# Tuning a minibinder against ribonuclease VapC

Target, bacterial ribonuclease VapC: MLLDSNIIIYAAQPENGRLREFVAEHEPKVSALSYVETLGYHRLTEIEQQFLEEFFSVSLVIPISQTVLEQAVALRQTRRMSLGDAIIAGTALSHNLKLVTRNIKDFQWIEGLQLLNPFEV

Starting design, a 92-residue minibinder: MSEEELLRRLKRISKKLESLLDEILEEGSFENAEEIVEKMKEAYEELVEEIENAKLSERMKKKVEFYMVVIRFAFWVLKEKIEEKKREEAEQ

Modelled complex:
Amino acid sequence: MLLDSNIIIYAAQPENGRLREFVAEHEPKVSALSYVETLGYHRLTEIEQQFLEEFFSVSLVIPISQTVLEQAVALRQTRRMSLGDAIIAGTALSHNLKLVTRNIKDFQWIEGLQLLNPFEV
Amino acid sequence: MSEEELLRRLKRISKKLESLLDEILEEGSFENAEEIVEKMKEAYEELVEEIENAKLSERMKKKVEFYMVVIRFAFWVLKEKIEEKKREEAEQ
């Protein structure tokens, strides 16, 4: 399983205890892009920053390889999508991982990409 | 104690902390929360010592580490919410 950046952000919100339990139980993978997208947010609280730092320290962080870049390029050439979404989807495809996201609609057009919304399980 | 039993104890601590946090967020209940959190912290600290003395498989070490991250977060948030409620009550 690969988490999108928003899932990681949601796990740092107090009300999302069930999501934190999901994360701990499944030991999902994360993209190097998500490190920048989450820890780089200018309005992080001290508690959120500490959680994210510890979370990434124990996570398997997948680098943005040449294969990931090529997949992301192909996706963006097919349909308008953000740089972040293309890299996350490219990472999931390259590593044959199910993408964990709340925004199923943003990715469901991508053939061969398995999706999971942890808020609907 | 087996590594499976240590993990089960971590899971129980995590579930209880998240349940308490949900109660505080949903209902604003504050009664006995500080005492419960302190008792849970003592239990957690004992368990951490047992884990440090145990020889865990590499796979179990990773899972334990993830649970410890979410448990520490739950303690920090609970402490912050409890202190926030104390300040609100003092300002009435």
């Amino acid at each position: 399983m690969l988490l999108d950046s928003n899932i990681i952000i949601y796990a740092a919100q107090p009300e999302n205890g069930r999501l934190r339990e999901f994360v701990a139980e499944h030991e999902p993978k994360v993209s190097a892009l998500s490190y920048v997208e989450t820890l780089g947010y200018h309005r992080l609280t001290e508690i959120e920053q500490q959680f994210l730092e510890e979370f990434f320290s124990v996570s398997l962080v997948i680098p943005i390889s040449q294969t990931v870049l090529e997949q992301a390029v192909a996706l963006r050439q097919t349909r308008r999508m953000s740089l972040g979404d293309a890299i996350i989807a490219g990472t999931a495809l390259s590593h044959n991982l199910k993408l964990v996201t709340r925004n199923i609609k943003d990715f469901q057009w991508i053939e061969g990409l398995q999706l999971l919304n942890p808020f609907e399980v | 104690m087996s590594e499976e039993e240590l993990l089960r104890r971590l899971k129980r601590i995590s579930k209880k902390l998240e349940s308490l946090l949900d109660e505080i967020l949903e209902e604003g209940s504050f009664e006995n929360a500080e005492e419960i959190v302190e008792k849970m912290k003592e239990a957690y600290e004992e368990l951490v010592e047992e884990i440090e003395n145990a020889k865990l498989s590499e796979r179990m070490k990773k899972k334990v580490e993830f649970y410890m991250v979410v448990i520490r977060f739950a303690f920090w948030v609970l402490k912050e919410k409890i202190e926030e409620k104390k300040r609100e009550e003092a300002e009435q």

The site on VapC combines nonpolar residues, including P14, I47, F51, F55 and V58, with charged ones such as R20, E25, E27 and E54. The binder lays its third helix across this surface, while its first helix reaches the target from the P14 loop to E25.

All structures and binding outcomes here are computed, not measured. Each variant is made from the best design so far, called the parent, and compared with it. Mutations always refer to the binder.

## 1. K11R and F73Y

With K11R in helix 1 and F73Y in helix 3, predicted binding is improved. R11 keeps the salt bridge that lysine makes with the target's E25. Y73 retains phenylalanine's packing against target residues A12, R20, I47 and F51, adds P14, and forms a hydrogen bond to the backbone of A12. Elsewhere, the binder's V69 gains contact with the target's F55, while its Y67 stops packing against E25.

Tyrosine plausibly suits this spot because its ring covers nonpolar surface while its hydroxyl can reach the loop backbone. Neither mutation is tested alone, however, so the credit belongs to the pair. This variant becomes the parent.

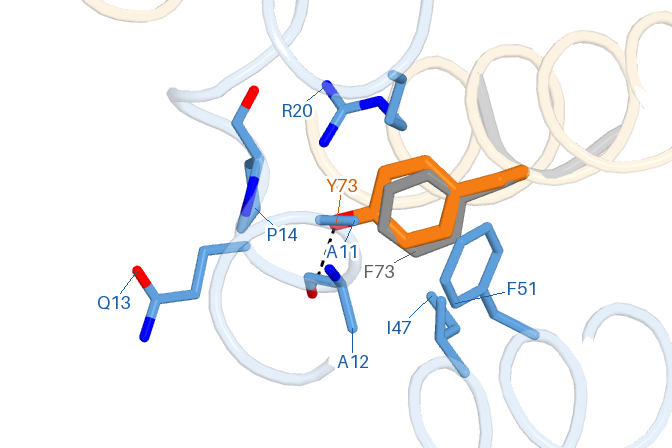
F73Y is shown near target residues A12, P14, R20, I47 and F51, with the old side chain gray, the new one orange and the target's residues blue. Throughout, dashed lines are the polar contacts of just the one model drawn; the text counts only contacts that most of the models share.

## 2. W76R

Predicted binding is improved by W76R, in helix 3. The tryptophan rests against the target's I47, Q50 and E54. Arginine still packs against I47 and Q50, but also hydrogen-bonds to Q50 and forms a salt bridge with E54.

The likely explanation is that this patch is partly polar. Arginine's carbon chain can lie against isoleucine while its positive tip engages an amide and a carboxylate. W76R is carried forward into the new parent.

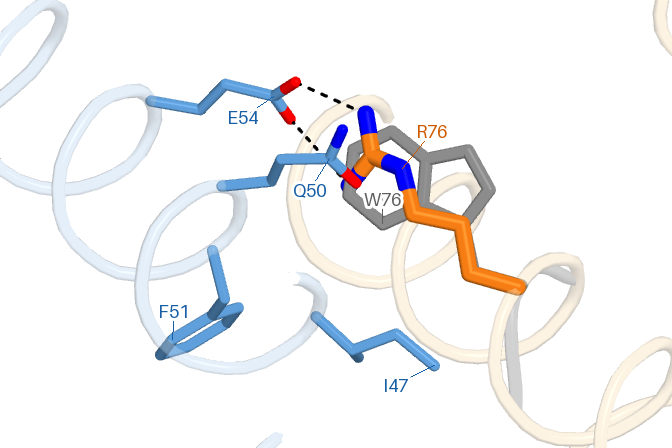
W76R is shown with target residues I47, Q50, F51 and E54.

## 3. M68I

M68I leaves predicted binding unchanged. Although position 68 lies in helix 3, neither methionine nor isoleucine makes a lasting contact with VapC, so the swap probably has little to act on. The parent stays.

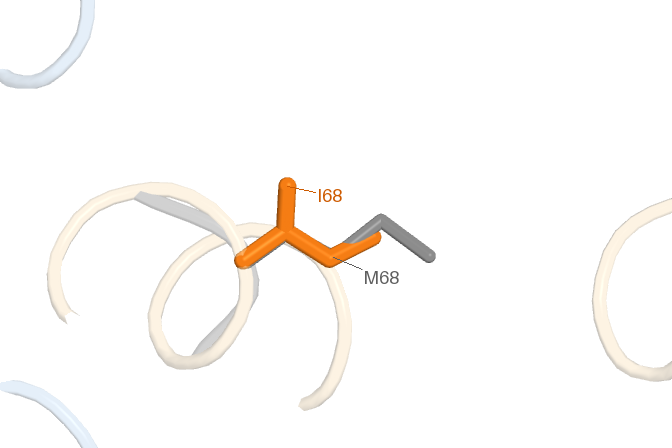
M68I is shown with no target residue close enough to draw.

## 4. R59K

For R59K, early in helix 3, predicted binding is unchanged. Arginine only grazes the target's E27, and lysine does the same. Both are positive, and neither forms a steady salt bridge, so the exchange appears to matter little. The parent keeps R59.

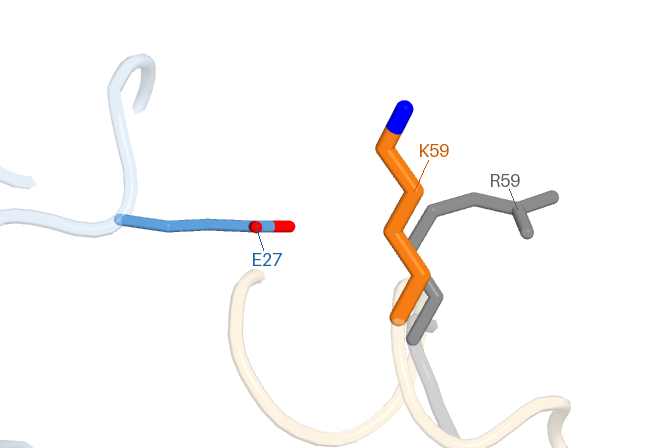
R59K is shown beside the target's E27.

## 5. F66M and E91A

Combining F66M and E91A, both in helix 3, makes no appreciable difference to predicted binding. F66 spreads across target residues V23, A24, E27, F55, V58 and S59. Methionine keeps the nonpolar partners but loses E27 and S59. Position 91, near the binder's end, has no stable contact before or after.

The binder's K62 also loses its hydrogen bond to the target's V58 backbone, and K63 its salt bridge with E27. Preserving the hydrophobic packing may be enough here. Neither mutation is kept.

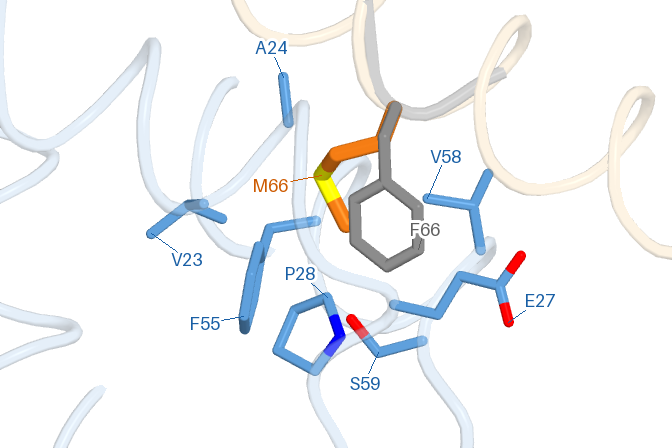
F66M is shown among target residues including V23, A24, E27, F55 and V58.

## 6. V77T

Predicted binding holds steady with V77T. Valine at this helix 3 position touches the target's P14, and so does threonine. Their similar branched shapes probably explain the tolerance, and the added hydroxyl finds no hydrogen-bond partner on VapC. The parent retains valine.

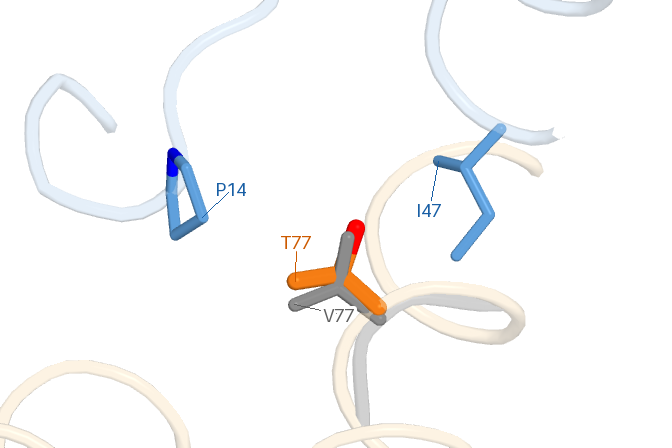
V77T is shown with target residues P14 and I47.

## 7. K62R

K62R, in helix 3, leaves predicted binding where it was. Lysine hydrogen-bonds to the backbone of the target's V58, whereas arginine merely brushes E27, V58 and L60. That hydrogen bond therefore seems dispensable, perhaps because water competes for it. The mutation is set aside.

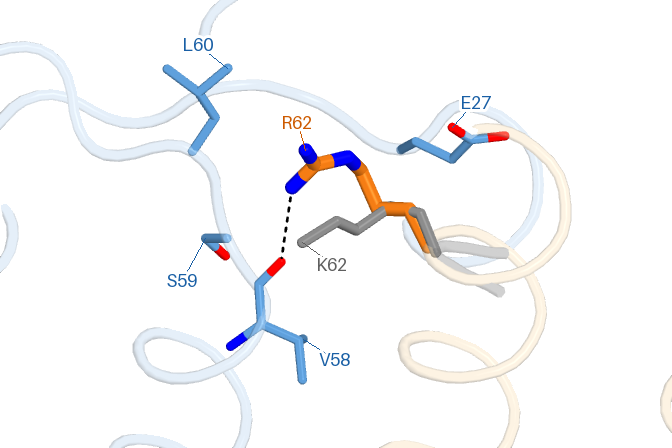
K62R is shown near target residues E27, V58, S59 and L60.

## 8. V70I

With V70I, predicted binding is unchanged. Both side chains pack from helix 3 against the target's R20, whose carbon chain offers nonpolar surface. Isoleucine's extra carbon is accommodated but reaches no new partner. V70 remains in the parent.

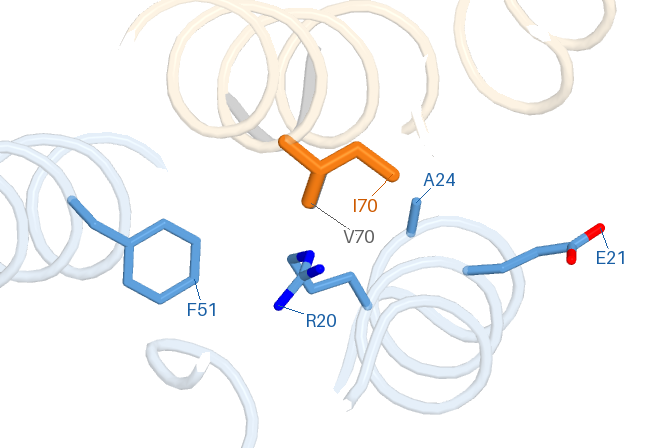
V70I is shown with target residues R20, E21, A24 and F51.

## 9. F66M and E80H

The helix 3 pair F66M and E80H yields no change in predicted binding. M66 again holds the target's V23, A24, F55 and V58 while releasing E27 and S59, and the binder's K62 loses its backbone hydrogen bond.

Histidine at 80 leans on the target's I47 just as glutamate does. Since isoleucine is nonpolar, the negative charge probably contributes little to that contact. The parent is retained.

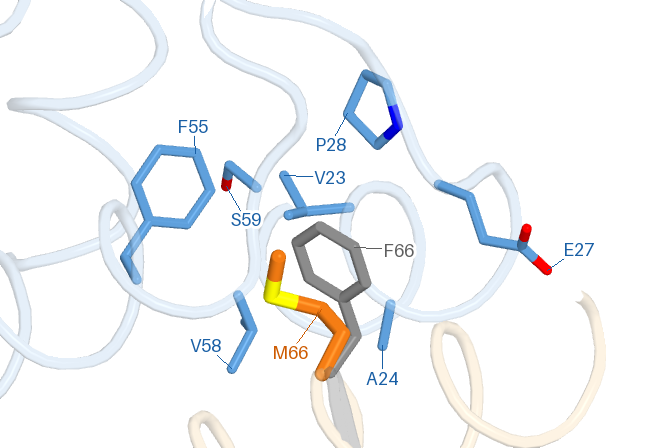
F66M is shown with nearby target residues, including V23, A24, F55, V58 and S59.

## 10. E65V

Predicted binding is unchanged by E65V. In helix 3, glutamate already packs against the target's V58, presumably through its carbon atoms. Valine looks like a closer chemical match, but it only preserves that contact, and the binder's K62 loses its hydrogen bond to V58. The parent keeps E65.

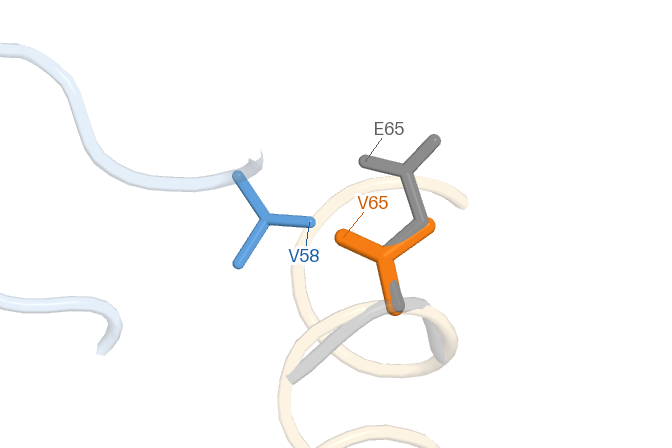
E65V is shown beside the target's V58.

## 11. L25Y and Y73F

When L25Y in helix 1 is paired with Y73F in helix 3, predicted binding is unchanged. The binder's L25 touches the target's P14 and E15, but tyrosine keeps only P14, and the binder's L21 loses contact with that proline. F73 preserves all of tyrosine's packing, including P14, without the hydrogen bond to A12.

This cautions against crediting the first variant's gain to the hydroxyl alone. Ring packing may matter more, although L25Y could mask an effect. The parent keeps L25 and Y73.

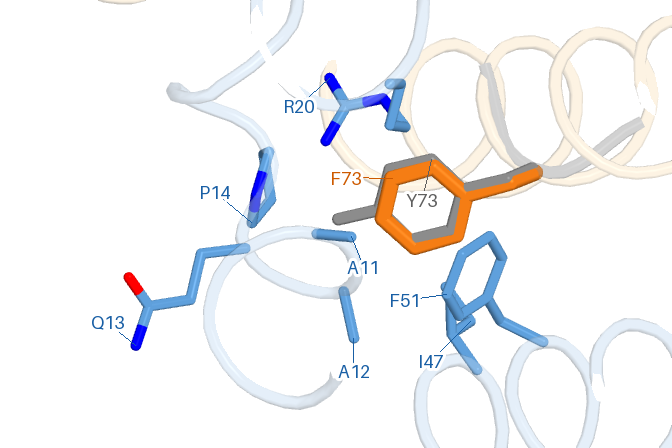
Y73F is shown with target residues including A12, P14, R20, I47 and F51.

## 12. Y67K and V70I

Y67K and V70I, a turn apart in helix 3, together leave predicted binding unchanged. Lysine keeps tyrosine's contact with the target's A24 and replaces its hydrogen bond to E25 with a salt bridge. I70 now reaches the target's F51 as well as R20.

Meanwhile, the binder's E18 loses contact with G17, F66 loses V23, and K63 loses its salt bridge with E27. The gains and losses may cancel. Neither mutation is adopted.

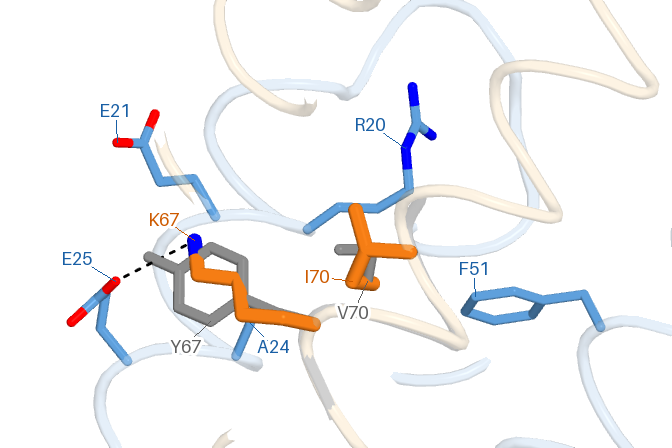
Y67K and V70I are shown with target residues R20, E21, A24, E25 and F51.

## 13. E18R and F66M

Predicted binding stays level with E18R in helix 1 and F66M in helix 3. The charge reversal trades a salt bridge with the target's R20 for one with its E21. The new arginine keeps contact with G17 and packs against E21 and the target's own R18, which brings like charges close together. This mixed surface seems to offer a partner for either charge.

M66 again gives up E27 and S59, while the binder's K62 loses its hydrogen bond and V69 its contact with F55. The parent stands.

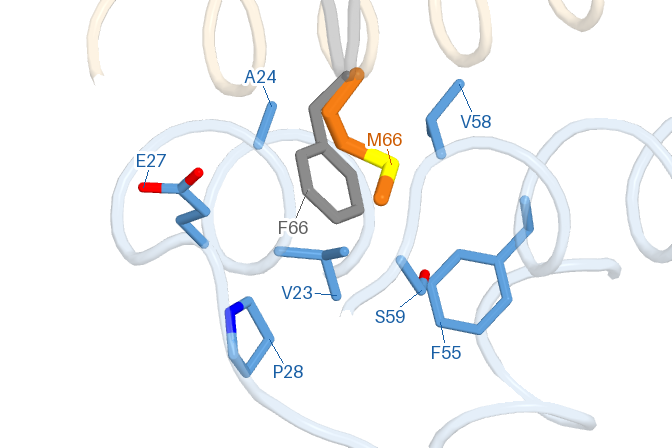
F66M is shown beside target residues including V23, A24, E27, F55 and V58.

## 14. K15R and R72K

Introducing K15R in helix 1 and R72K in helix 3 leaves predicted binding unchanged. Lysine at 15 hardly reaches the target's E21, while the longer arginine forms a salt bridge with it. Position 72 undergoes the reverse, going from a salt bridge with the target's E54 to a glancing contact. The effects could offset each other, or both could be small. Neither mutation is carried forward.

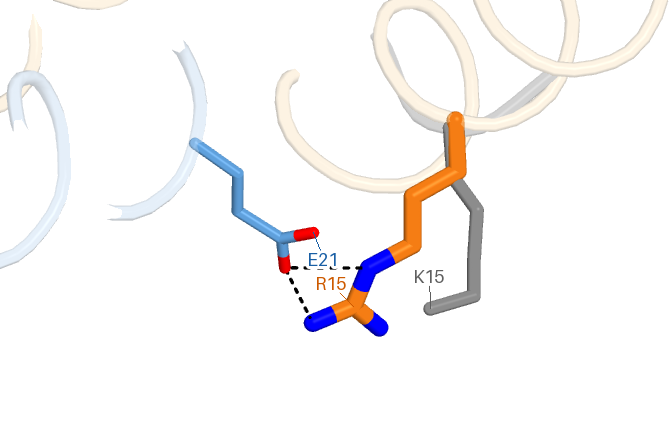
K15R is shown beside the target's E21.

## 15. R72T

With R72T alone, predicted binding is unchanged. The short, neutral threonine in helix 3 scarcely touches the target's E54, so arginine's salt bridge disappears at no evident cost. One possible reason is that the binder's R76 also supplies E54 with a positive partner. The parent keeps R72.

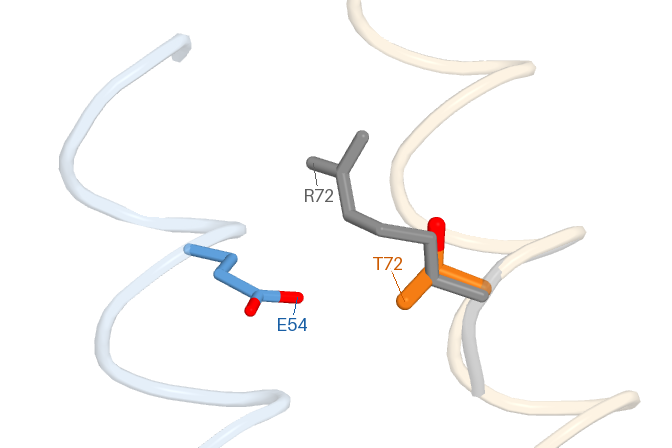
R72T is shown beside the target's E54.

## 16. L25I and R72L

For L25I in helix 1 with R72L in helix 3, predicted binding is unchanged. Isoleucine preserves leucine's packing against the target's P14 and E15. L72 cannot form a salt bridge and only skims the target's E54. As with lysine and threonine, the result suggests that this ion pair is optional. The parent is kept.

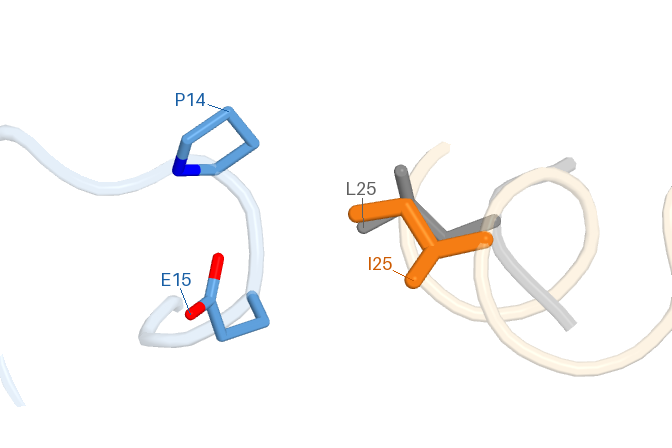
L25I is shown with target residues P14 and E15.

## The resulting design

The best design overall is variant 2, carrying K11R, F73Y and W76R. Its predicted binding is greatly improved over the start, and its interface is modelled with confidence.

Final sequence: MSEEELLRRLRRISKKLESLLDEILEEGSFENAEEIVEKMKEAYEELVEEIENAKLSERMKKKVEFYMVVIRYAFRVLKEKIEEKKREEAEQ

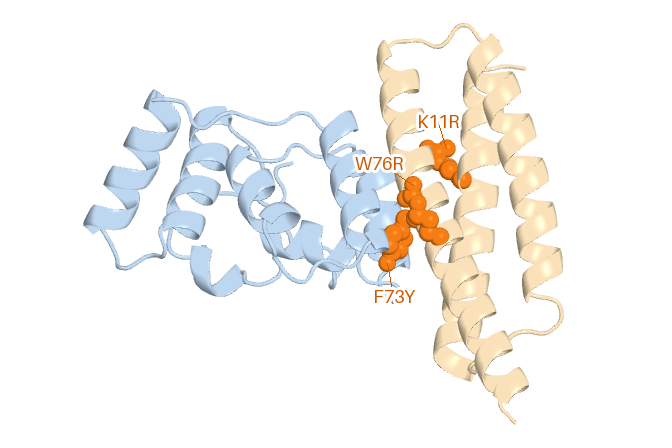
The whole final complex is shown with the target pale blue, the binder pale orange and the side chains that differ from the start as orange spheres.

## What VapC wants from a binder

The predictions favor a helix that covers the nonpolar surface and pairs with the polar residues beside it. Binder position 66 suits a large hydrophobic side chain, phenylalanine or methionine, against the target's V23, A24, F55 and V58. Position 73 suits an aromatic ring among A12, P14, R20, I47 and F51, though the separate value of tyrosine's hydroxyl is uncertain. The binder's V69, V70 and V77 add compact packing, and its L21 and L25 cover the P14 loop.

The clearest single preference is for arginine over tryptophan at binder position 76, where it meets the target's I47, Q50 and E54. The binder's R11, K63 and Y67 supply positive or hydrogen-bonding partners for the target's E25, with K63 also reaching E27. R11 arrives together with Y73, so its own contribution is unresolved.

No variant clearly reduces predicted binding, so what to avoid is mostly unproductive change: mutating positions with little or no contact (59, 68 and 91), making similar-shaped swaps that reach nothing new, or assuming every salt bridge counts. The predictions favor keeping the hydrophobic packing and choosing side chains that, like R76, pack and make polar bonds at once.